User: A phenylalanine on a target loop sits at the heart of this site. The target is a polymerase beta nucleotidyltransferase domain-containing protein from unclassified Candidatus Dependentiae, and the design is a 94-residue minibinder.

Target sequence: MNTQTIDEKTKAKLIAVLKALFPEAKIYLYGSYAKGEARPYSDIDLALDAGERITGGRIDEAKSMLRESNIFYSIDLVDVWGIPQHMRDEIKKEWILWKD

Starting design: SRSAEELIEEIRRILEELASNPRFYRGMKDQISEETYRRYVKGVLEELRDPGPHAEEVLKAAARIVINSQGGIPDPERRRRILQLIEEALRRLQ

Co-folded model of the target and the binder:
């Protein structure tokens, strides 16, 4: 079984950074790690739910800060209110709450 | 000249030999726990045995290991040569 899991230190760092940048948002894990299907090359897929669309370039800024952080994994970050409804619905079927 | 498959197997054998040394995992503590990193490296080695349609992705993961495992590959020239081998394998896939 080559299924990969996310290191607890990495999870804590991701929550700390995103909580500071988006205190109003819930943070969810989705994608292959959430489904227990992650392979070594899988990105960590994170979704933010602030109850409304996050604007002002804040998502792009957060992506830049994560790239500059000492995090081993590649991170994919989305705003659930900035994607089509059908994509949001698919993410919700599998997602795991990391921070409320 | 060697096929992508032959290069991938050579890369796997080199990394497997390096990963047998406990020093290989040093220096990662600020990025990822040693336990989790050992599982990651083991997983990449297993995927390199038969990457199928994911060969490009697995080779990129192998390169990430080489770049981040400075304690296990202390000679920068050897690290560079291994990265060149991975790059050549990637070129053969395209």
């Amino acid at each position: 079984m080559n299924t990969q899991t996310i290191d607890e230190k990495t999870k804590a760092k991701l929550i700390a950074v995103l909580k500071a940048l988006f205190p109003e948002a819930k943070i969810y894990l989705y994608g292959s790690y959430a489904k227990g299907e992650a392979r070594p090359y899988s990105d960590i897929d994170l979704a933010l739910d602030a109850g409304e669309r996050i604007t002002g370039g804040r998502i792009d800024e957060a992506k830049s800060m994560l790239r500059e952080s000492n995090i081993f994994y590649s991170i994919d970050l989305v705003d659930v209110w900035g994607i089509p409804q059908h994509m949001r619905d698919e993410i919700k079927k599998e997602w795991i709450l990391w921070k409320d | 000249s060697r096929s992508a498959e032959e290069l991938i197997e050579e890369i796997r054998r080199i990394l497997e030999e390096l990963a047998s040394n406990p020093r290989f995992y040093r220096g990662m503590k600020d990025q990822i726990s040693e336990e989790t990193y050992r599982r990651y490296v083991k997983g990449v080695l297993e995927e390199l045995r038969d990457p199928g349609p994911h060969a490009e992705e697995v080779l990129k993961a192998a390169a990430r290991i080489v770049i981040n495992s400075q304690g296990g590959i202390p000679d920068p020239e050897r690290r560079r040569r291994i990265l060149q081998l991975i790059e050549e394998a990637l070129r053969r896939l395209q």

How do they meet?

Model: Every structure and binding outcome here is predicted from a modeled interface, not measured. That phenylalanine, Phe72, is surrounded by the binder's loop residues Met28, Gln31 and Ile32, with Tyr37 and Tyr40 from helix 2 and Arg64 and Asn68 from helix 3. Target Tyr41 lies against binder His54, Glu57 and Val58, while target Asp7 hydrogen-bonds to binder Ser33.

User: What do the binder substitutions D30E and E47S do?

Model: Predicted binding is reduced. On helix 2, Glu47 forms a salt bridge with target Arg39, hydrogen-bonds to Asn2 and touches Pro40; the shorter serine hardly reaches them. Loop position 30 makes little contact either way, so E47S is the likelier cause.

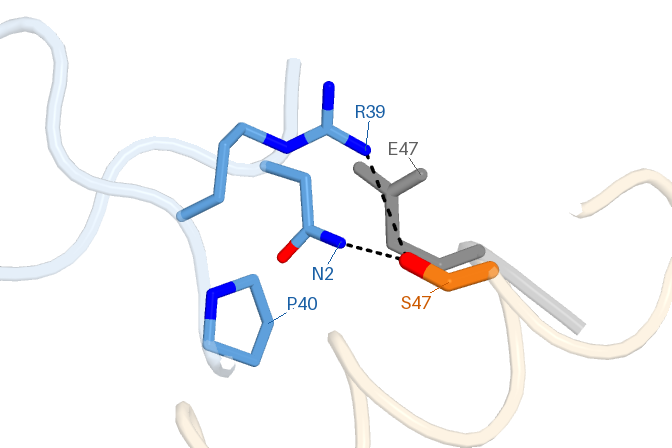
E47S, with the old side chain in gray, the new one in orange, and target Asn2, Arg39 and Pro40 in blue. Each close-up shows one of several predicted models, with close polar atoms joined by dashes; the text counts only contacts that most of the models share.

User: What about Y40V with H54L?

Model: This variant also reduces predicted binding. Valine still meets target Phe72 but loses the tyrosine's contact with Pro40, including a hydrogen bond to its backbone. In the loop, leucine cannot replace His54's hydrogen bond to target Tyr41 and rests against Arg39 instead.

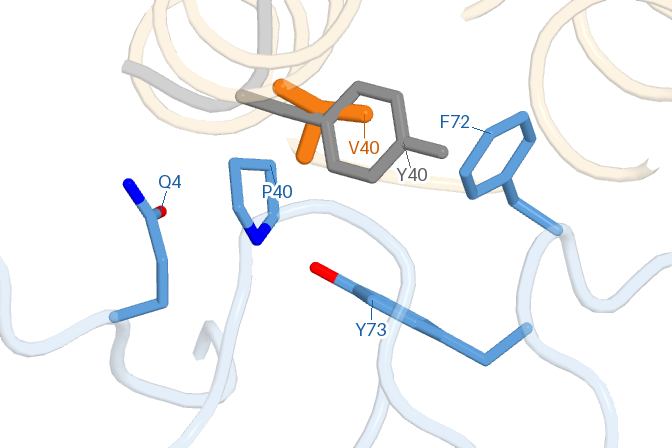
Y40V beside target Gln4, Pro40, Phe72 and Tyr73.

User: And T36S with E57N?

Model: Predicted binding is improved, and this becomes the working design. Ser36 on helix 2 touches target Asp7 as threonine does, and Asn57 retains the contact with target Tyr41. These similar contacts leave the gain unexplained.

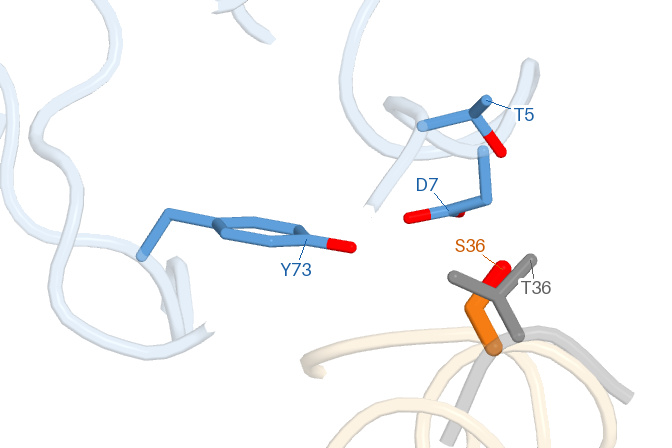
T36S with target Thr5, Asp7 and Tyr73.

User: How does it respond to H54K, N57E and N68Y?

Model: They improve predicted binding, and all carry forward, returning position 57 to glutamate beside target Tyr41. Tyr68 offers target Phe72 an aromatic neighbor in place of a small amide, and binder Ser33 and Ser36 gain hydrogen bonds to target Asp7. These gains may outweigh Lys54 giving up target Tyr41 to lie near the like-charged Arg39, though no substitution is isolated.

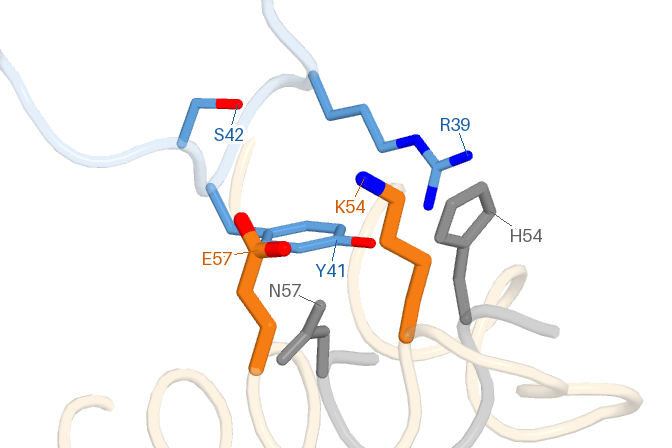
H54K and N57E near target Arg39, Tyr41 and Ser42.

User: What happens with Q31L and E47W?

Model: Predicted binding is greatly reduced. Leu31 extends the glutamine's contact with target Asn70 to Ile71 and Phe72. Trp47 lies against target Arg39 and Tyr41 but cannot form the salt bridge, and binder Asp30 loses its backbone hydrogen bond to target Lys13. The added nonpolar contact apparently fails to repay the polar losses.

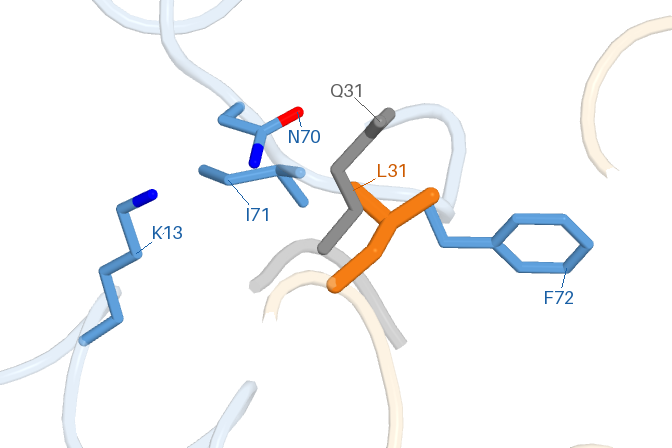
Q31L among target Lys13, Asn70, Ile71 and Phe72.

User: And Y37F with V58A?

Model: Predicted binding is essentially unchanged, so the working design stays. Phe37 still meets target Phe72, and Ala58 still meets target Tyr41, suggesting that the hydroxyl and the valine's bulk are dispensable. Binder Glu47's salt bridge and Asp30's backbone bond disappear without evident net cost.

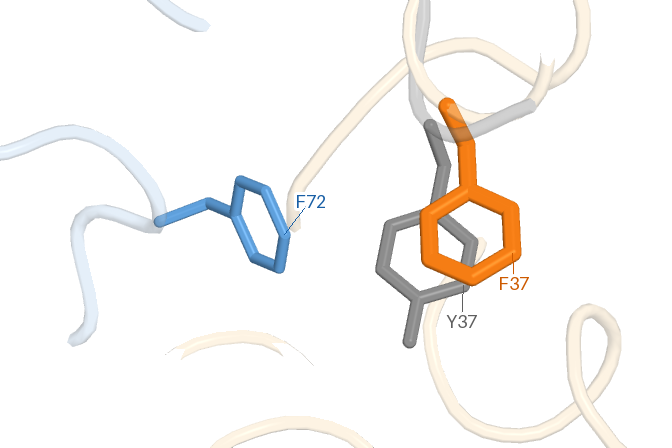
Y37F next to target Phe72.

User: What if V58A comes with K29E?

Model: That pair improves predicted binding and joins the working design. Loop residue 29 keeps its backbone hydrogen bond to target Lys9, and replacing a positive charge with a negative one near that lysine plausibly helps. Ala58 stays against target Tyr41, and binder Arg64 gains contact with target Phe72. Neither substitution appears alone, so credit remains uncertain.

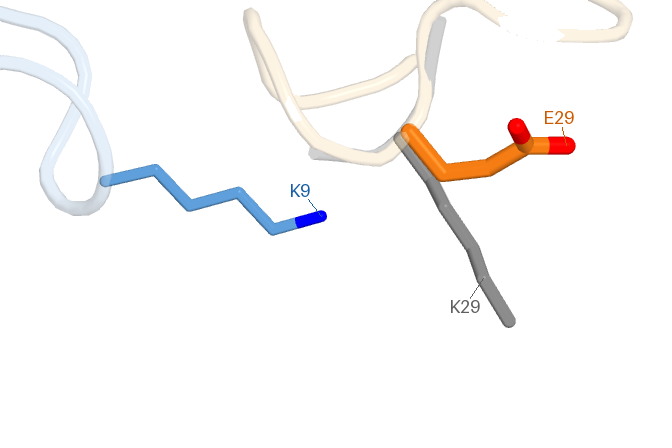
K29E beside target Lys9.

User: How do K54E and E57M fare?

Model: Predicted binding is sharply reduced. Residue 54 shifts from target Arg39 to Tyr41, while Met57 touches that tyrosine as the glutamate does. Charge alone would favor an acid near the arginine, and the contacts do not readily explain so large a drop.

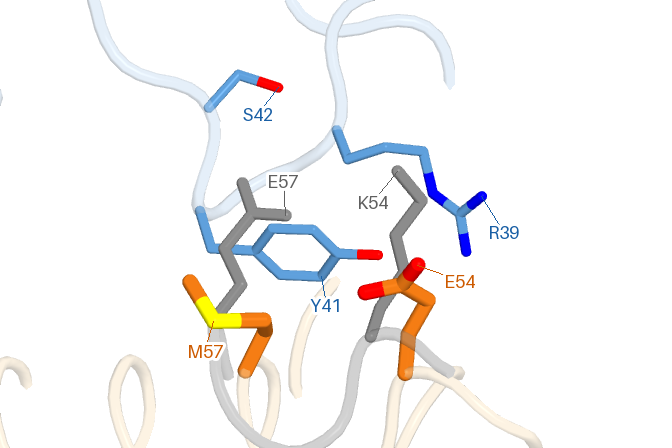
K54E and E57M with target Arg39, Tyr41 and Ser42.

User: What about Q31R, A61M and R64K?

Model: Together they strongly reduce predicted binding. Arg64's branched tip hydrogen-bonds to the target backbone at Phe72 and Tyr73, and the residue also touches Ser74; lysine keeps only the Phe72 interactions. On helix 3, the larger Met61 still meets target Tyr41 but may displace binder Ala58, which loses that contact. Arg31's new hydrogen bond to target Asn70 evidently does not compensate.

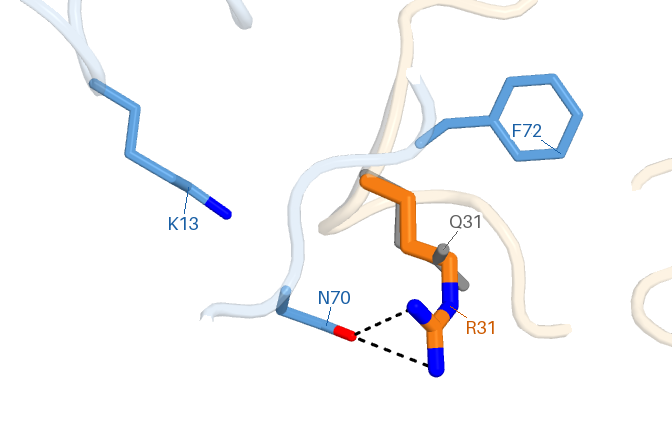
Q31R near target Lys13, Asn70 and Phe72.

User: And Q31W, S33Q and Y37M?

Model: Predicted binding is reduced. Gln33 keeps the backbone hydrogen bond to target Asp7 and reaches Lys9, but loses the bond from serine's hydroxyl, perhaps because it is too long. Trp31 adds contact with target Ile71, and Met37 remains against target Phe72, though without an aromatic ring.

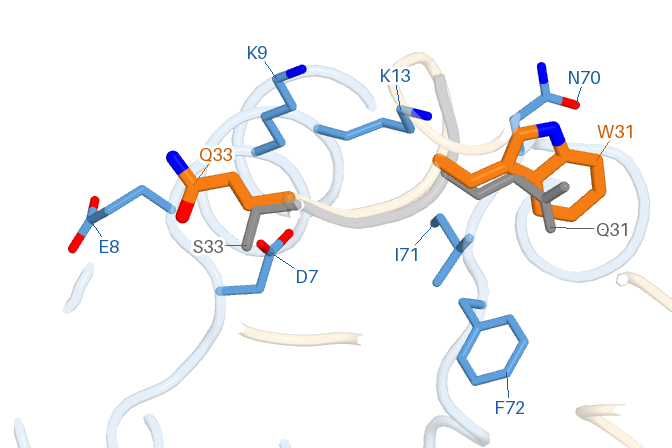
Q31W and S33Q with target Asp7, Lys9, Asn70, Ile71 and their neighbors.

User: What comes of Q31I, G43V and R64Q?

Model: The result is a large reduction in predicted binding. Like lysine, Gln64 loses the bond to target Tyr73's backbone and the contact with Ser74. Ile31 newly reaches target Phe72, and Val43 on helix 2 meets target Pro40, which glycine only grazes. Arginine looks valuable, although both of its replacements come with a change to Gln31.

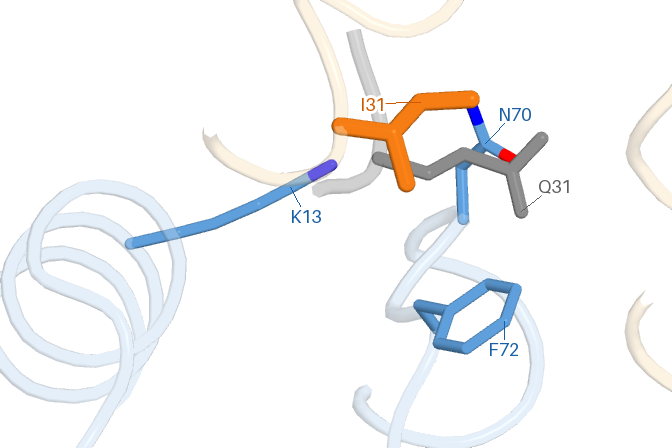
Q31I beside target Lys13, Asn70 and Phe72.

User: How about M28A with S36G?

Model: Predicted binding is greatly reduced here too. Glycine has no hydroxyl to bond with target Asp7 and scarcely touches it. Ala28 still meets target Phe72 but offers less surface, and binder Arg64 no longer rests against that residue. Glycine may also destabilize helix 2.

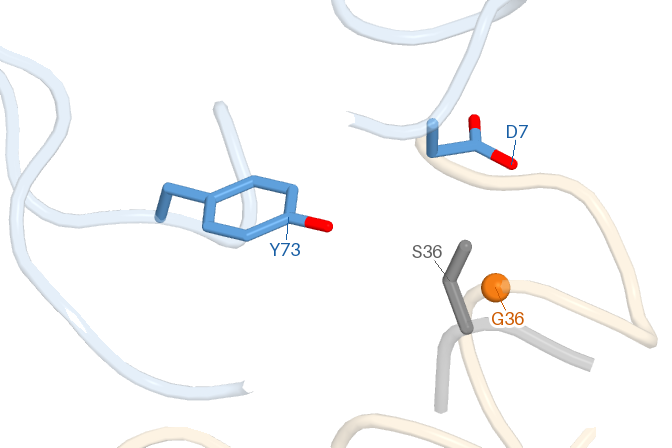
S36G near target Asp7 and Tyr73.

User: What do Y40W and V44I do?

Model: They reduce predicted binding substantially. Trp40 keeps the tyrosine's contacts with target Tyr41, Phe72 and Tyr73 and adds a hydrogen bond to Pro40's backbone, while Ile44, a turn along helix 2, still touches target Tyr41. However, binder Ile32 loses target Tyr73 and binder Tyr37 loses target Phe72, suggesting that the extra bulk unsettles its neighbors.

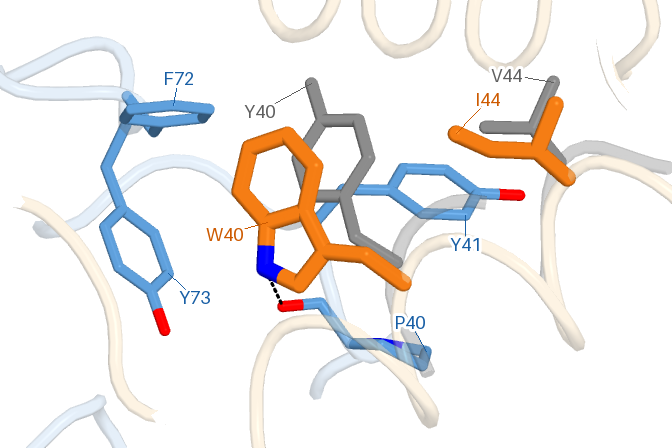
Y40W and V44I against target Pro40, Tyr41, Phe72 and Tyr73.

User: And Y37I, I65F and Y68I?

Model: This variant has reduced predicted binding. All the new side chains touch target Phe72, including Phe65 on helix 3, where isoleucine hardly reaches. The branched isoleucines may enclose that ring less well than the tyrosines they replace, or Phe65 may crowd it.

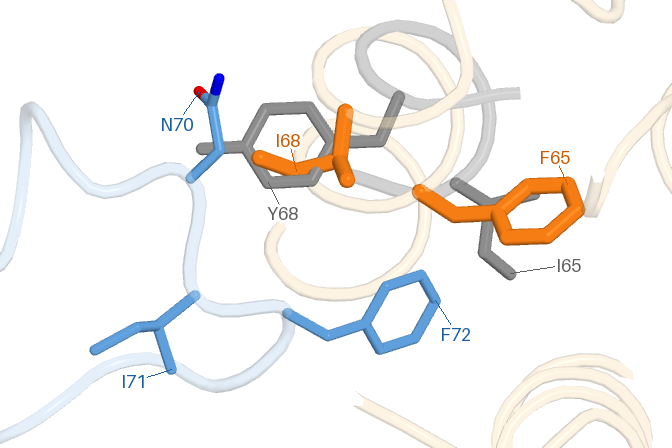
Y68I and I65F with target Asn70, Ile71 and Phe72.

User: What about Y37K, K54S and A58T?

Model: Predicted binding is reduced by a wide margin. Lys37 leaves target Phe72 and finds no lasting partner, while binder Glu29 and Asp30 lose their backbone bonds to target Lys9 and Lys13. Ser54 and Thr58 now hydrogen-bond to target Arg39 and Tyr41, respectively, but that seems a poor exchange.

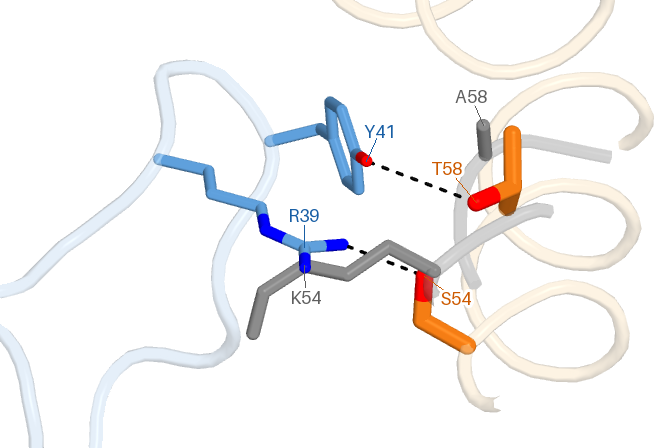
K54S and A58T beside target Arg39 and Tyr41.

User: How do D30E and E47M fare?

Model: They greatly reduce predicted binding. Glu30 loses the backbone bond to target Lys13, and binder Ser33 loses its side-chain bond to target Asp7, hinting at a shifted loop. Met47 settles against target Tyr41, which Glu47 only brushes in the working design, but binder Val44 loses its contact there.

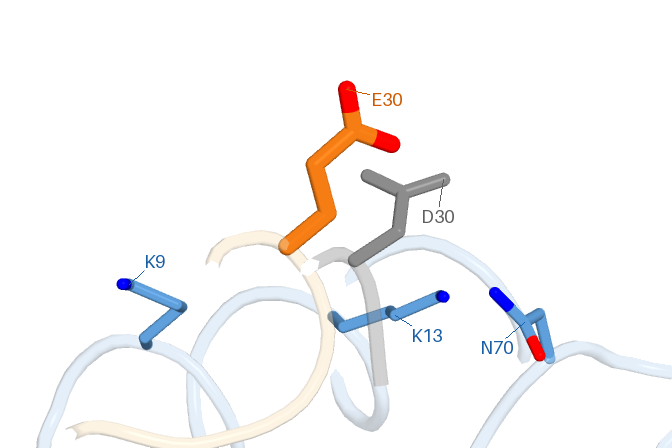
D30E near target Lys9, Lys13 and Asn70.

User: Which design is best overall?

Model: It is the working design carrying K29E, T36S, H54K, V58A and N68Y. Its predicted binding is greatly improved over the start, and its interface is modeled with confidence.

Final design: SRSAEELIEEIRRILEELASNPRFYRGMEDQISEESYRRYVKGVLEELRDPGPKAEEALKAAARIVIYSQGGIPDPERRRRILQLIEEALRRLQ

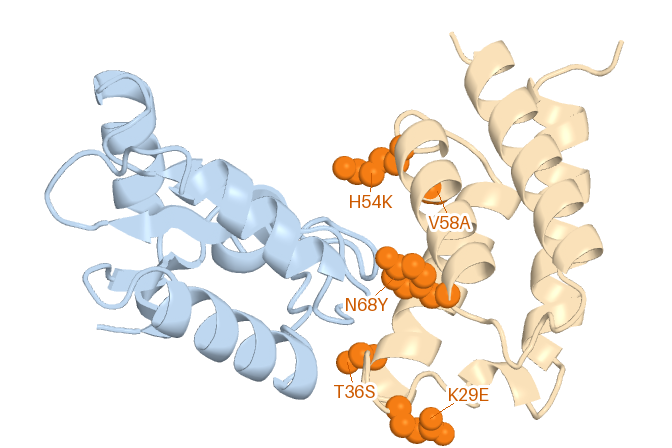
The final complex, with the target in pale blue, the binder in pale orange and the side chains that differ from the start as orange spheres.

User: What does this target want from a binder?

Model: The predictions favor a snug, largely aromatic enclosure for target Phe72, built from binder Met28, Ile32, Tyr37, Tyr40 and Tyr68, with phenylalanine apparently tolerated at 37. Alongside it, they favor arginine at 64 to bond with the target backbone. Target Tyr41 rests on the binder's compact Val44, Ala58 and Ala61, together with Tyr40 and Glu57.

Around the edge, the favored side chains are polar: serines at 33 and 36 for target Asp7, Gln31 for target Asn70, Glu29 and Asp30 near target Lys9 and Lys13, and, despite its charge, Lys54 beside target Arg39.

Because substitutions come in groups, individual preferences are inferences. Still, the predictions argue against removing the rings around target Phe72, shortening Arg64, replacing Gln31 or Glu47, and enlarging binder positions 40 and 44 together. They generally disfavor new hydrophobic contact that comes at the expense of existing hydrogen bonds or a neighbor's fit.